# Binder side chains against YybR: what each change did at the interface

The target is the putative HTH-type transcriptional regulator YybR; the sequence used may be one domain of it.

Target sequence: MTRGDLFDPACPTRRLLDRIGSKWTSMVVKLLAEADPAELRFSELQRRMPGVSQKMLSVTLRALAEDGLVTRRVEGAVPPRVHYGLTELGRSLEVPLAALREWAEAHMAEIDTAAGRVS

Starting binder, a 72-residue minibinder: SDELDEVLRELSPDSRRQFESFRAFVREKAASGGENAAAYARIAKSDEYQILVAALFRDLGSDGVLEFFARQ

This is the structural model for those sequences.
Amino acid sequence: MTRGDLFDPACPTRRLLDRIGSKWTSMVVKLLAEADPAELRFSELQRRMPGVSQKMLSVTLRALAEDGLVTRRVEGAVPPRVHYGLTELGRSLEVPLAALREWAEAHMAEIDTAAGRVS
Amino acid sequence: SDELDEVLRELSPDSRRQFESFRAFVREKAASGGENAAAYARIAKSDEYQILVAALFRDLGSDGVLEFFARQ
């Protein structure tokens, strides 16, 4: 990973934090990372994301592509098939995100206890 | 590094404790020999990854980080 990929001035930390703050963003990045180097079609992503609407997934993928985290490749079939993958920046982002998810899951008991003790 | 140290100085005491909990978790997983040990070792050795995570604790607070990632 190059230093510029995650801390690029054109993609300031605030915008990155706003993007990863979406529930669907983290799930998309995770699923694409699991398939990498293979790409996934829209329907494959939707099938693996229970509860996501077509509109929500489309908005999520567009935002990720605009931020340079996913690739979008149109196959010239009829109808066209759209394939999604991770960019190098997207792959680099999944590494710490996956670790944070696992750490947070391990600390769920602490979260529940603290919430129960708040007066 | 100087950059990581700057972010660490900006953390509240609670956020600093939780960030250190995250770092300990990463080191434990890297040493475990588990299926993701190599990925955890990369995080433990990377200033860029640690700066990113520390910045999340700075900007969201420890409760914010836990709340967001535990709900994924």

All structures and binding effects described here are computed; plausible as they may look, none has been measured.

## The C-terminal tail, near target Ala104 and Arg101

The first step was p.Gln72His, at the last residue of the binder, and it was predicted to be neutral. Gln72 had packed against target Arg101. His72 sat only loosely near Lys30 and Arg101. The original contact probably contributed little, so weakening it cost little. The parent sequence kept Gln72.

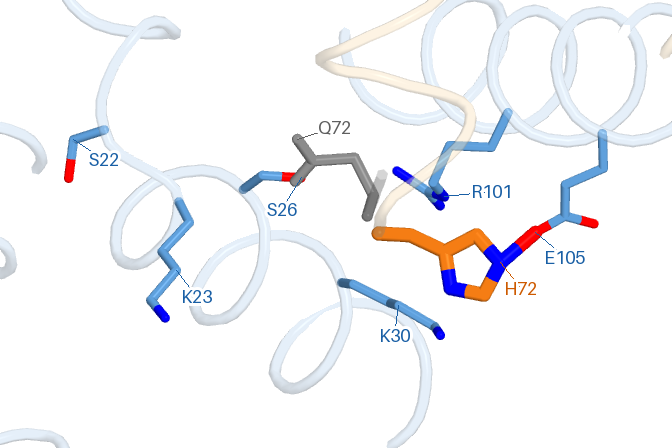
Close-up of p.Gln72His, with the old side chain in gray, the new one in orange and target residues including Lys30 and Arg101 in blue. The close-ups each come from a single predicted structure, whose polar contacts are dashed; the description keeps to bonds found in a majority of the models.

Next came p.Ala70Glu, in the tail just after helix 5. In silico it neither outperformed nor underperformed the parent sequence. Ala70 had rested on target Ala104, while Glu70 packed on Met108 instead. One modest contact seems to have been traded for another. Ala70 was retained.

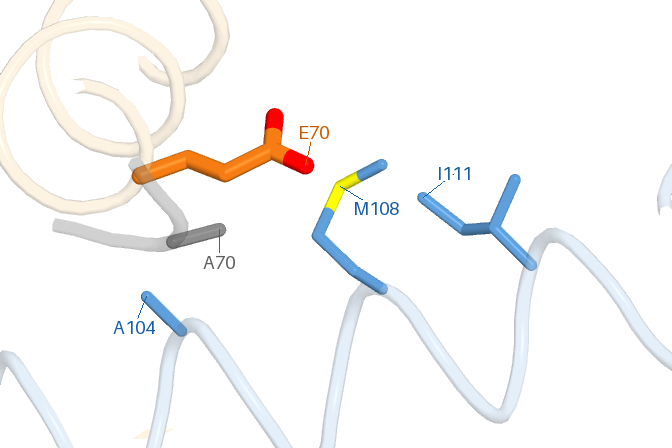
Close-up of p.Ala70Glu beside target residues Ala104, Met108 and Ile111.

The same position was then given a long nonpolar side chain, p.Ala70Met, and the predicted effect was again neutral. Met70 kept the contact with Ala104 and added Glu105 and Met108. Elsewhere, binder Phe25 gained packing on Ala106, but Phe68 lost its contact with Ser22. That loss may have offset some of the new packing, though the contacts don't settle it. Ala70 stayed in the parent sequence.

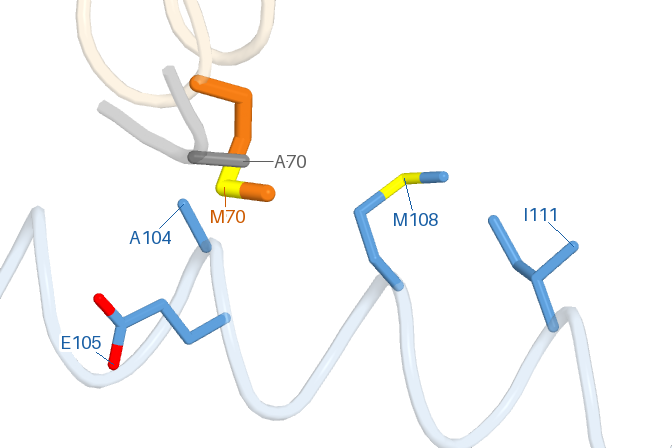
Close-up of p.Ala70Met with target residues Ala104, Glu105, Met108 and Ile111.

## Helices 3 and 2, along target Val95 to Trp103

On helix 3, p.Ile43Arg was predicted to be deleterious. Ile43 had packed on target Val95, and Arg43 still did, so the contact list alone doesn't explain the drop. The likely reason is charge: arginine brings a positive group to a spot where a nonpolar side chain had met a nonpolar residue. Ile43 was kept.

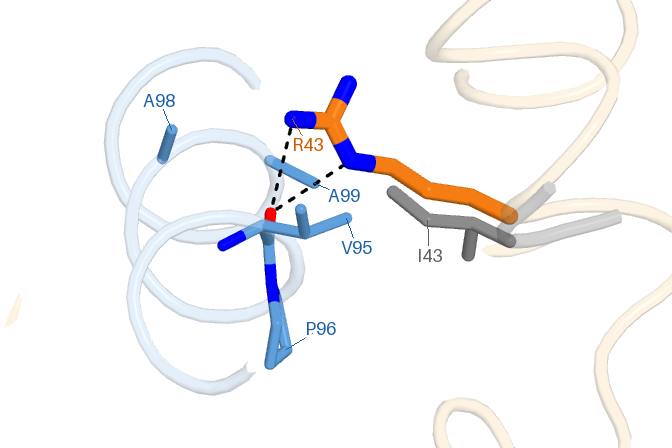
Close-up of p.Ile43Arg near target residues Val95, Pro96, Ala98 and Ala99.

A combined step followed: p.Phe25Leu/p.Phe57Met/p.Val65Trp/p.Gln72Asn, spread over helices 2, 4 and 5 and the tail. Together these changes underperformed in silico. Phe25 had packed on target Glu102 and Trp103; Leu25 kept only Trp103. Phe57 had also packed on Trp103, which Met57 merely grazed.

There were gains too. Trp65 packed on Leu100, the backbone of Asn72 hydrogen-bonded to Lys30, and binder Ser21 packed on Trp103. Losing two aromatic rings near Trp103 may have hurt, but the step can't show which change was responsible. None was carried forward.

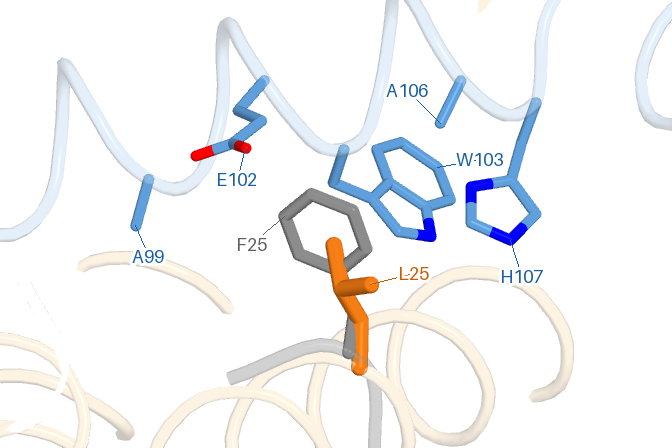
Close-up of p.Phe25Leu, one of the four changes, with target residues including Glu102, Trp103 and Ala106.

At the middle of helix 2, p.Phe22Leu was predicted to be deleterious. Phe22 had packed on target Ala99, Leu100 and Trp103. Leu22 held on to Leu100 and Trp103 but lost Ala99, even as binder Leu52 gained a contact with Ile20. A smaller side chain without an aromatic ring probably filled this site less well. The parent sequence retained Phe22.

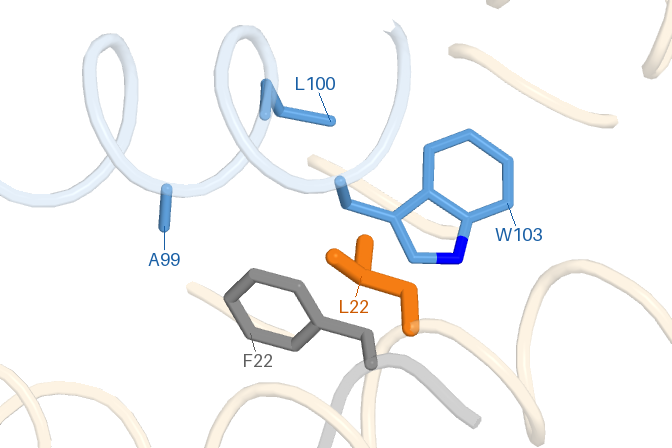
Close-up of p.Phe22Leu with target residues Ala99, Leu100 and Trp103.

## Helices 4 and 2, between target Ser92 and Trp103

In helix 4, p.Tyr49Arg underperformed the parent sequence in silico. The Tyr49 side chain had hydrogen-bonded to the backbone of target Ser92 and packed on Ser92, Val95 and Pro96. Arg49 preserved the hydrogen bond and the contacts with Ser92 and Pro96, but not the one with Val95. Binder Phe57 gained Leu100, while Phe68 lost Ser22. A charged side chain is probably a poor replacement beside Val95 and Pro96. Tyr49 remained.

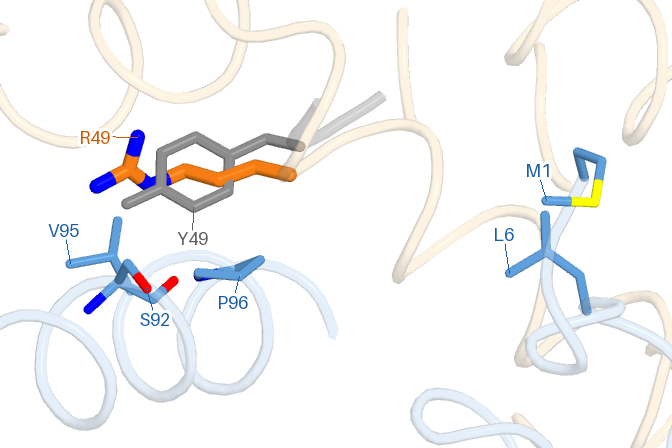
Close-up of p.Tyr49Arg with target residues including Ser92, Val95 and Pro96.

Helix 2 was then changed again, with p.Phe22Val, and this too was predicted to be deleterious. Val22 kept Leu100 and Trp103 but lost Ala99, as Leu22 had. This time the whole binder also shifted on the target. Tyr49 lost its hydrogen bond to Ser92 and its packing on Ser92 and Val95, while Ser21 gained packing on Trp103. Valine's small size probably left the site underfilled. Phe22 was kept once more.

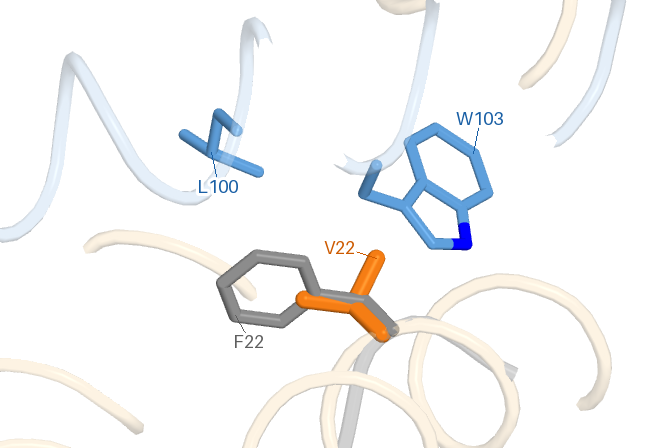
Close-up of p.Phe22Val, with the old binder laid onto the new pose, beside target residues Leu100 and Trp103.

## Helix 4 and the C-terminal end, near target Leu17 and Gly21

Toward the end of helix 4, p.Asp59Leu was predicted to be beneficial. Asp59 had only grazed target Thr13. Leu59 packed on Leu17, and binder Ala55 gained a contact with the same residue. The likely reason is simple: a charged side chain with little to do gave way to a nonpolar one beside a nonpolar neighbor. Leu59 joined the parent sequence.

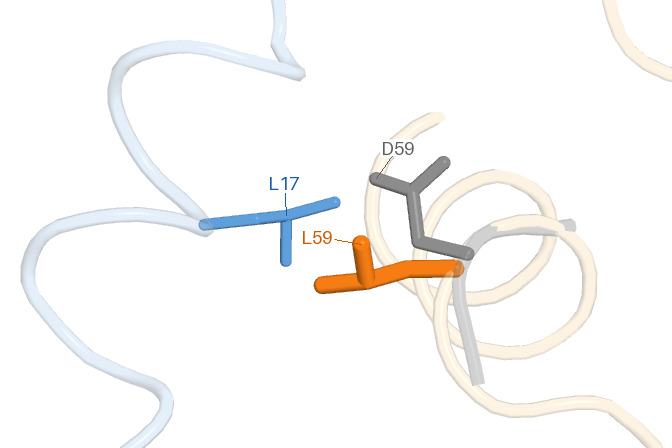
Close-up of p.Asp59Leu, with the old binder laid onto the new pose, beside target residue Leu17.

In helix 5, p.Phe68Val outperformed that parent sequence in silico. Phe68 had packed on target Gly21, Ser22, Lys23 and Ser26; Val68 touched only Gly21 and Ser22. Direct packing therefore doesn't explain the gain. The backbone of binder Arg71 did acquire a hydrogen bond to Glu105, which may have helped. Val68 was carried forward alongside Leu59.

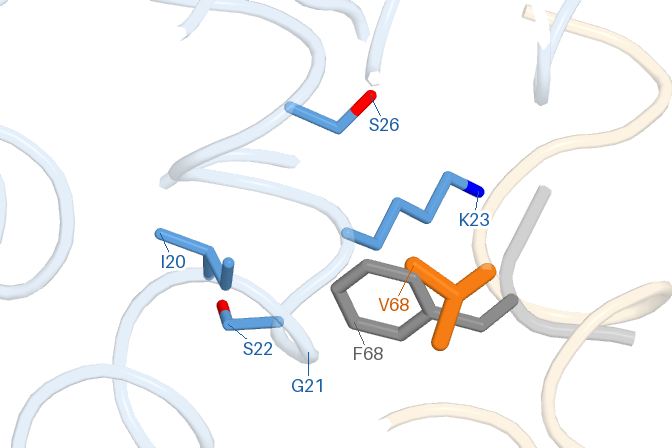
Close-up of p.Phe68Val with target residues Ile20, Gly21, Ser22, Lys23 and Ser26.

Back in the tail, p.Ala70Ile was predicted to be neutral. Ile70 exchanged target Ala104 for Met108. Gln72 gained a hydrogen bond to Ser26 and packing on Met27, and Phe25 gained Ala106, but Leu66 lost Met108. These gains and losses may roughly have balanced. Ala70 stayed.

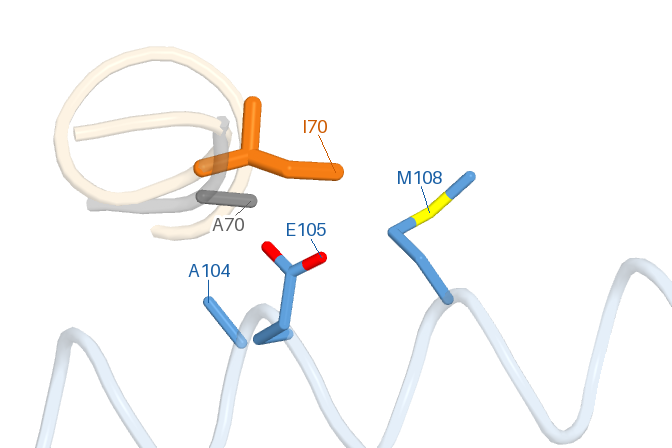
Close-up of p.Ala70Ile with target residues Ala104, Glu105 and Met108.

## The inner faces of helices 4 and 5

Four changes were made together in p.Leu52Gln/p.Val53Ser/p.Phe57Ile/p.Val65Leu, and the set was predicted to be strongly deleterious. Leu52 had packed on target Ile20 and Val53 on Leu100; Gln52 and Ser53 made only loose contacts. Ile57 moved from Trp103 to Leu100, while Leu65 packed on Trp103.

Binder Leu56 gained Leu100 and Arg58 gained Phe7. Against that, Tyr49 lost its hydrogen bond to Ser92, Leu66 lost Ala104, and the backbone of Arg71 lost its bond to Glu105. Putting polar side chains at two nonpolar contact sites is a plausible cause, but the individual effects can't be separated. The parent sequence was unchanged.

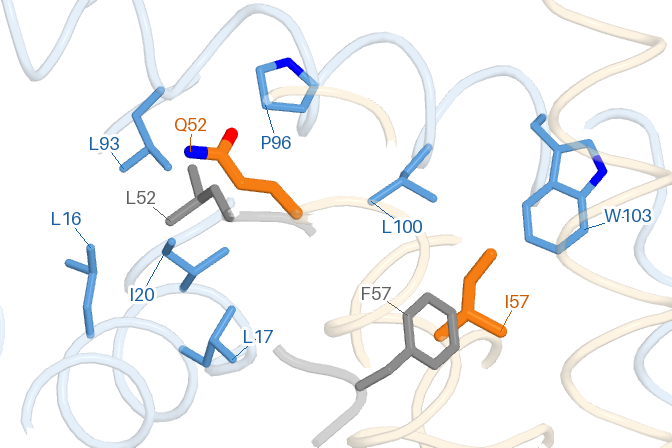
Close-up of p.Leu52Gln and p.Phe57Ile, two of the four changes, with target residues including Ile20, Leu100 and Trp103.

On helix 5, p.Leu66Asp was predicted to be neutral. Leu66 had packed on target Trp103, Ala104, His107 and Met108. Asp66 kept Met108 and formed a hydrogen bond to His107, which may have compensated for the lost packing. Leu66 was retained.

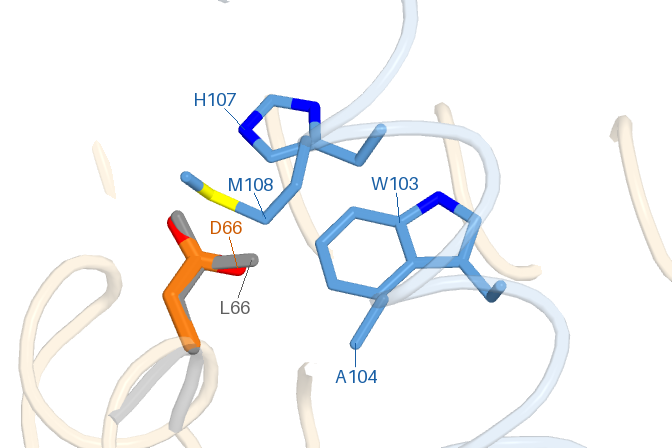
Close-up of p.Leu66Asp with target residues Trp103, Ala104, His107 and Met108.

Another combined step, p.Tyr49Met/p.Ala55Arg/p.Asp63Arg/p.Leu66Ile, was predicted to be beneficial. Met49 gave up the hydrogen bond to Ser92, kept Val95 and Pro96, and added Phe7. The Arg55 side chain hydrogen-bonded to the backbone of Pro9 while still packing on Leu17. Arg63, replacing a residue with no steady contact, only skimmed Ile111 and Ala115. Ile66 kept Trp103, Ala104 and Met108, and exchanged His107 for Ile111.

Around them, Gln18 gained Ile111, Glu48 gained Phe7 and Arg71 gained Met108, whereas Leu52 lost Ile20 and Leu56 lost Leu17. The added nonpolar packing and the new hydrogen bond may both have helped, but no single change can take the credit. All four entered the parent sequence.

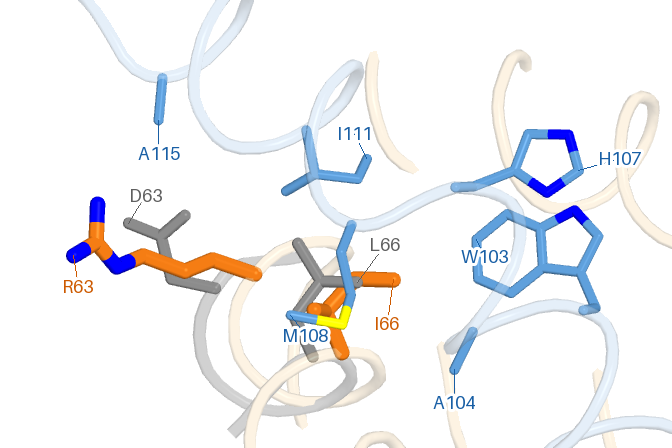
Close-up of p.Leu66Ile and p.Asp63Arg, two of the four changes, with target residues including Trp103, Met108, Ile111 and Ala115.

## Helix 4, facing target Phe7, Leu17 and Ile20

Position 52 was tested on its own with p.Leu52Lys, which was predicted to be strongly deleterious. Leu52 now packed on target Phe7. Lys52 left that contact, hydrogen-bonded to Thr13 and packed on Thr13 and Leu16. Other contacts disappeared as well: Glu3 with Pro9, Gln18 with Ile111, and Ile43 with Pro96. A charged group probably fits poorly where leucine had met an aromatic ring, and the new hydrogen bond did not make up for it. Leu52 was kept.

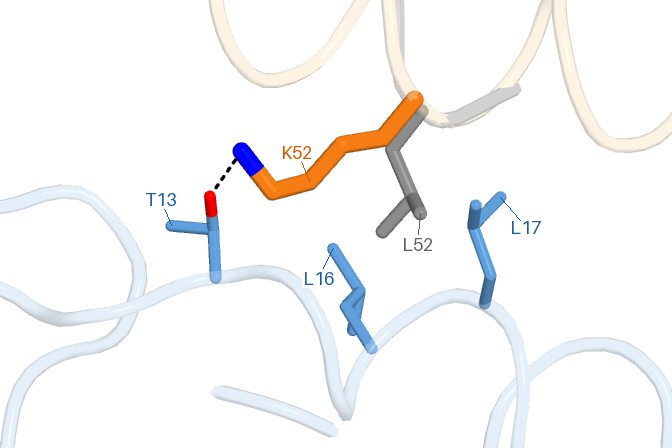
Close-up of p.Leu52Lys, with the old binder laid onto the new pose, beside target residues Thr13, Leu16 and Leu17.

The next step combined p.Gln18Met/p.Leu56Phe/p.Leu60Arg/p.Ala70Leu, and it underperformed in silico. Several local contacts looked richer: Phe56 packed on target Leu17, Ile20 and Gly21, where Leu56 had touched only Ile20, and the Arg60 side chain hydrogen-bonded to the backbone of Gly21. Met18 exchanged Ile111 for His107, and Leu70 exchanged Ala104 for Glu105 and Met108.

Meanwhile, Ile43 lost Pro96, Phe57 lost Leu100 and Ile66 lost Ala104. Those losses may have outweighed the gains, but the contacts don't identify a culprit. None of the four was adopted.

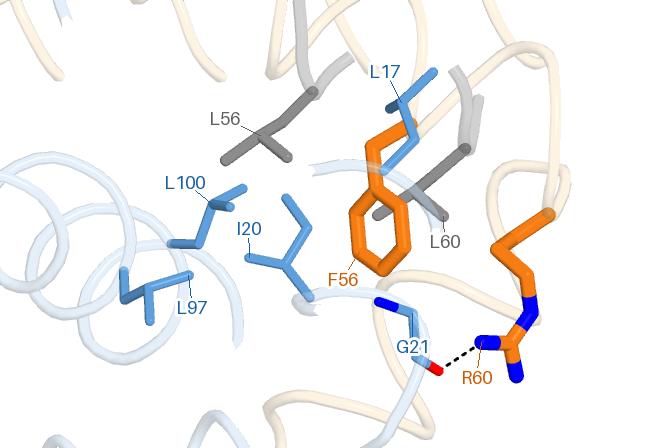
Close-up of p.Leu56Phe and p.Leu60Arg, two of the four changes, with target residues including Leu17, Ile20 and Gly21.

## The resulting complex

The best design was therefore the parent sequence carrying p.Tyr49Met/p.Ala55Arg/p.Asp59Leu/p.Asp63Arg/p.Leu66Ile/p.Phe68Val. It is predicted to outperform the starting binder by a large margin.

Best binder sequence: SDELDEVLRELSPDSRRQFESFRAFVREKAASGGENAAAYARIAKSDEMQILVARLFRLLGSRGVIEVFARQ

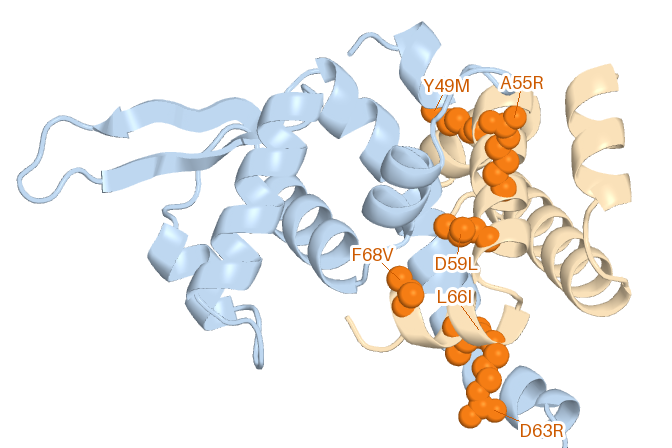
The whole complex, with the target in pale blue, the binder in pale orange and the side chains that differ from the start shown as orange spheres.

## What this target wants from a binder

The predictions favor a largely nonpolar binder face. Phe22 is the clearest aromatic anchor, against target Ala99, Leu100 and Trp103: both leucine and valine did worse there. Phe25 and Phe57 also meet Trp103 and are sensible to keep, although they were replaced only in combined steps.

Position 52 calls for a nonpolar side chain such as leucine near Phe7; lysine alone was strongly unfavorable. Position 43 likewise favors isoleucine over arginine beside Val95. At position 59, leucine suits Leu17 better than aspartate does. At position 68, valine is preferred to phenylalanine near Gly21 and Ser22, so more packing is not always better.

Position 49 disfavored arginine beside Val95 and Pro96. Methionine is a reasonable choice, but it arrived with three other changes, so its own value is uncertain. The same caution applies to Arg55, whose side chain reaches the backbone of Pro9, and to Arg63. Positions 66 and 70 look tolerant: aspartate at 66 was neutral, as were glutamate, methionine and isoleucine at 70.

Above all, the predictions advise against placing charge where the binder meets Phe7 or Val95. A new hydrogen bond may not repay the nonpolar contact it replaces. Charge looks more acceptable where it finds a polar partner, as Asp66 did with His107.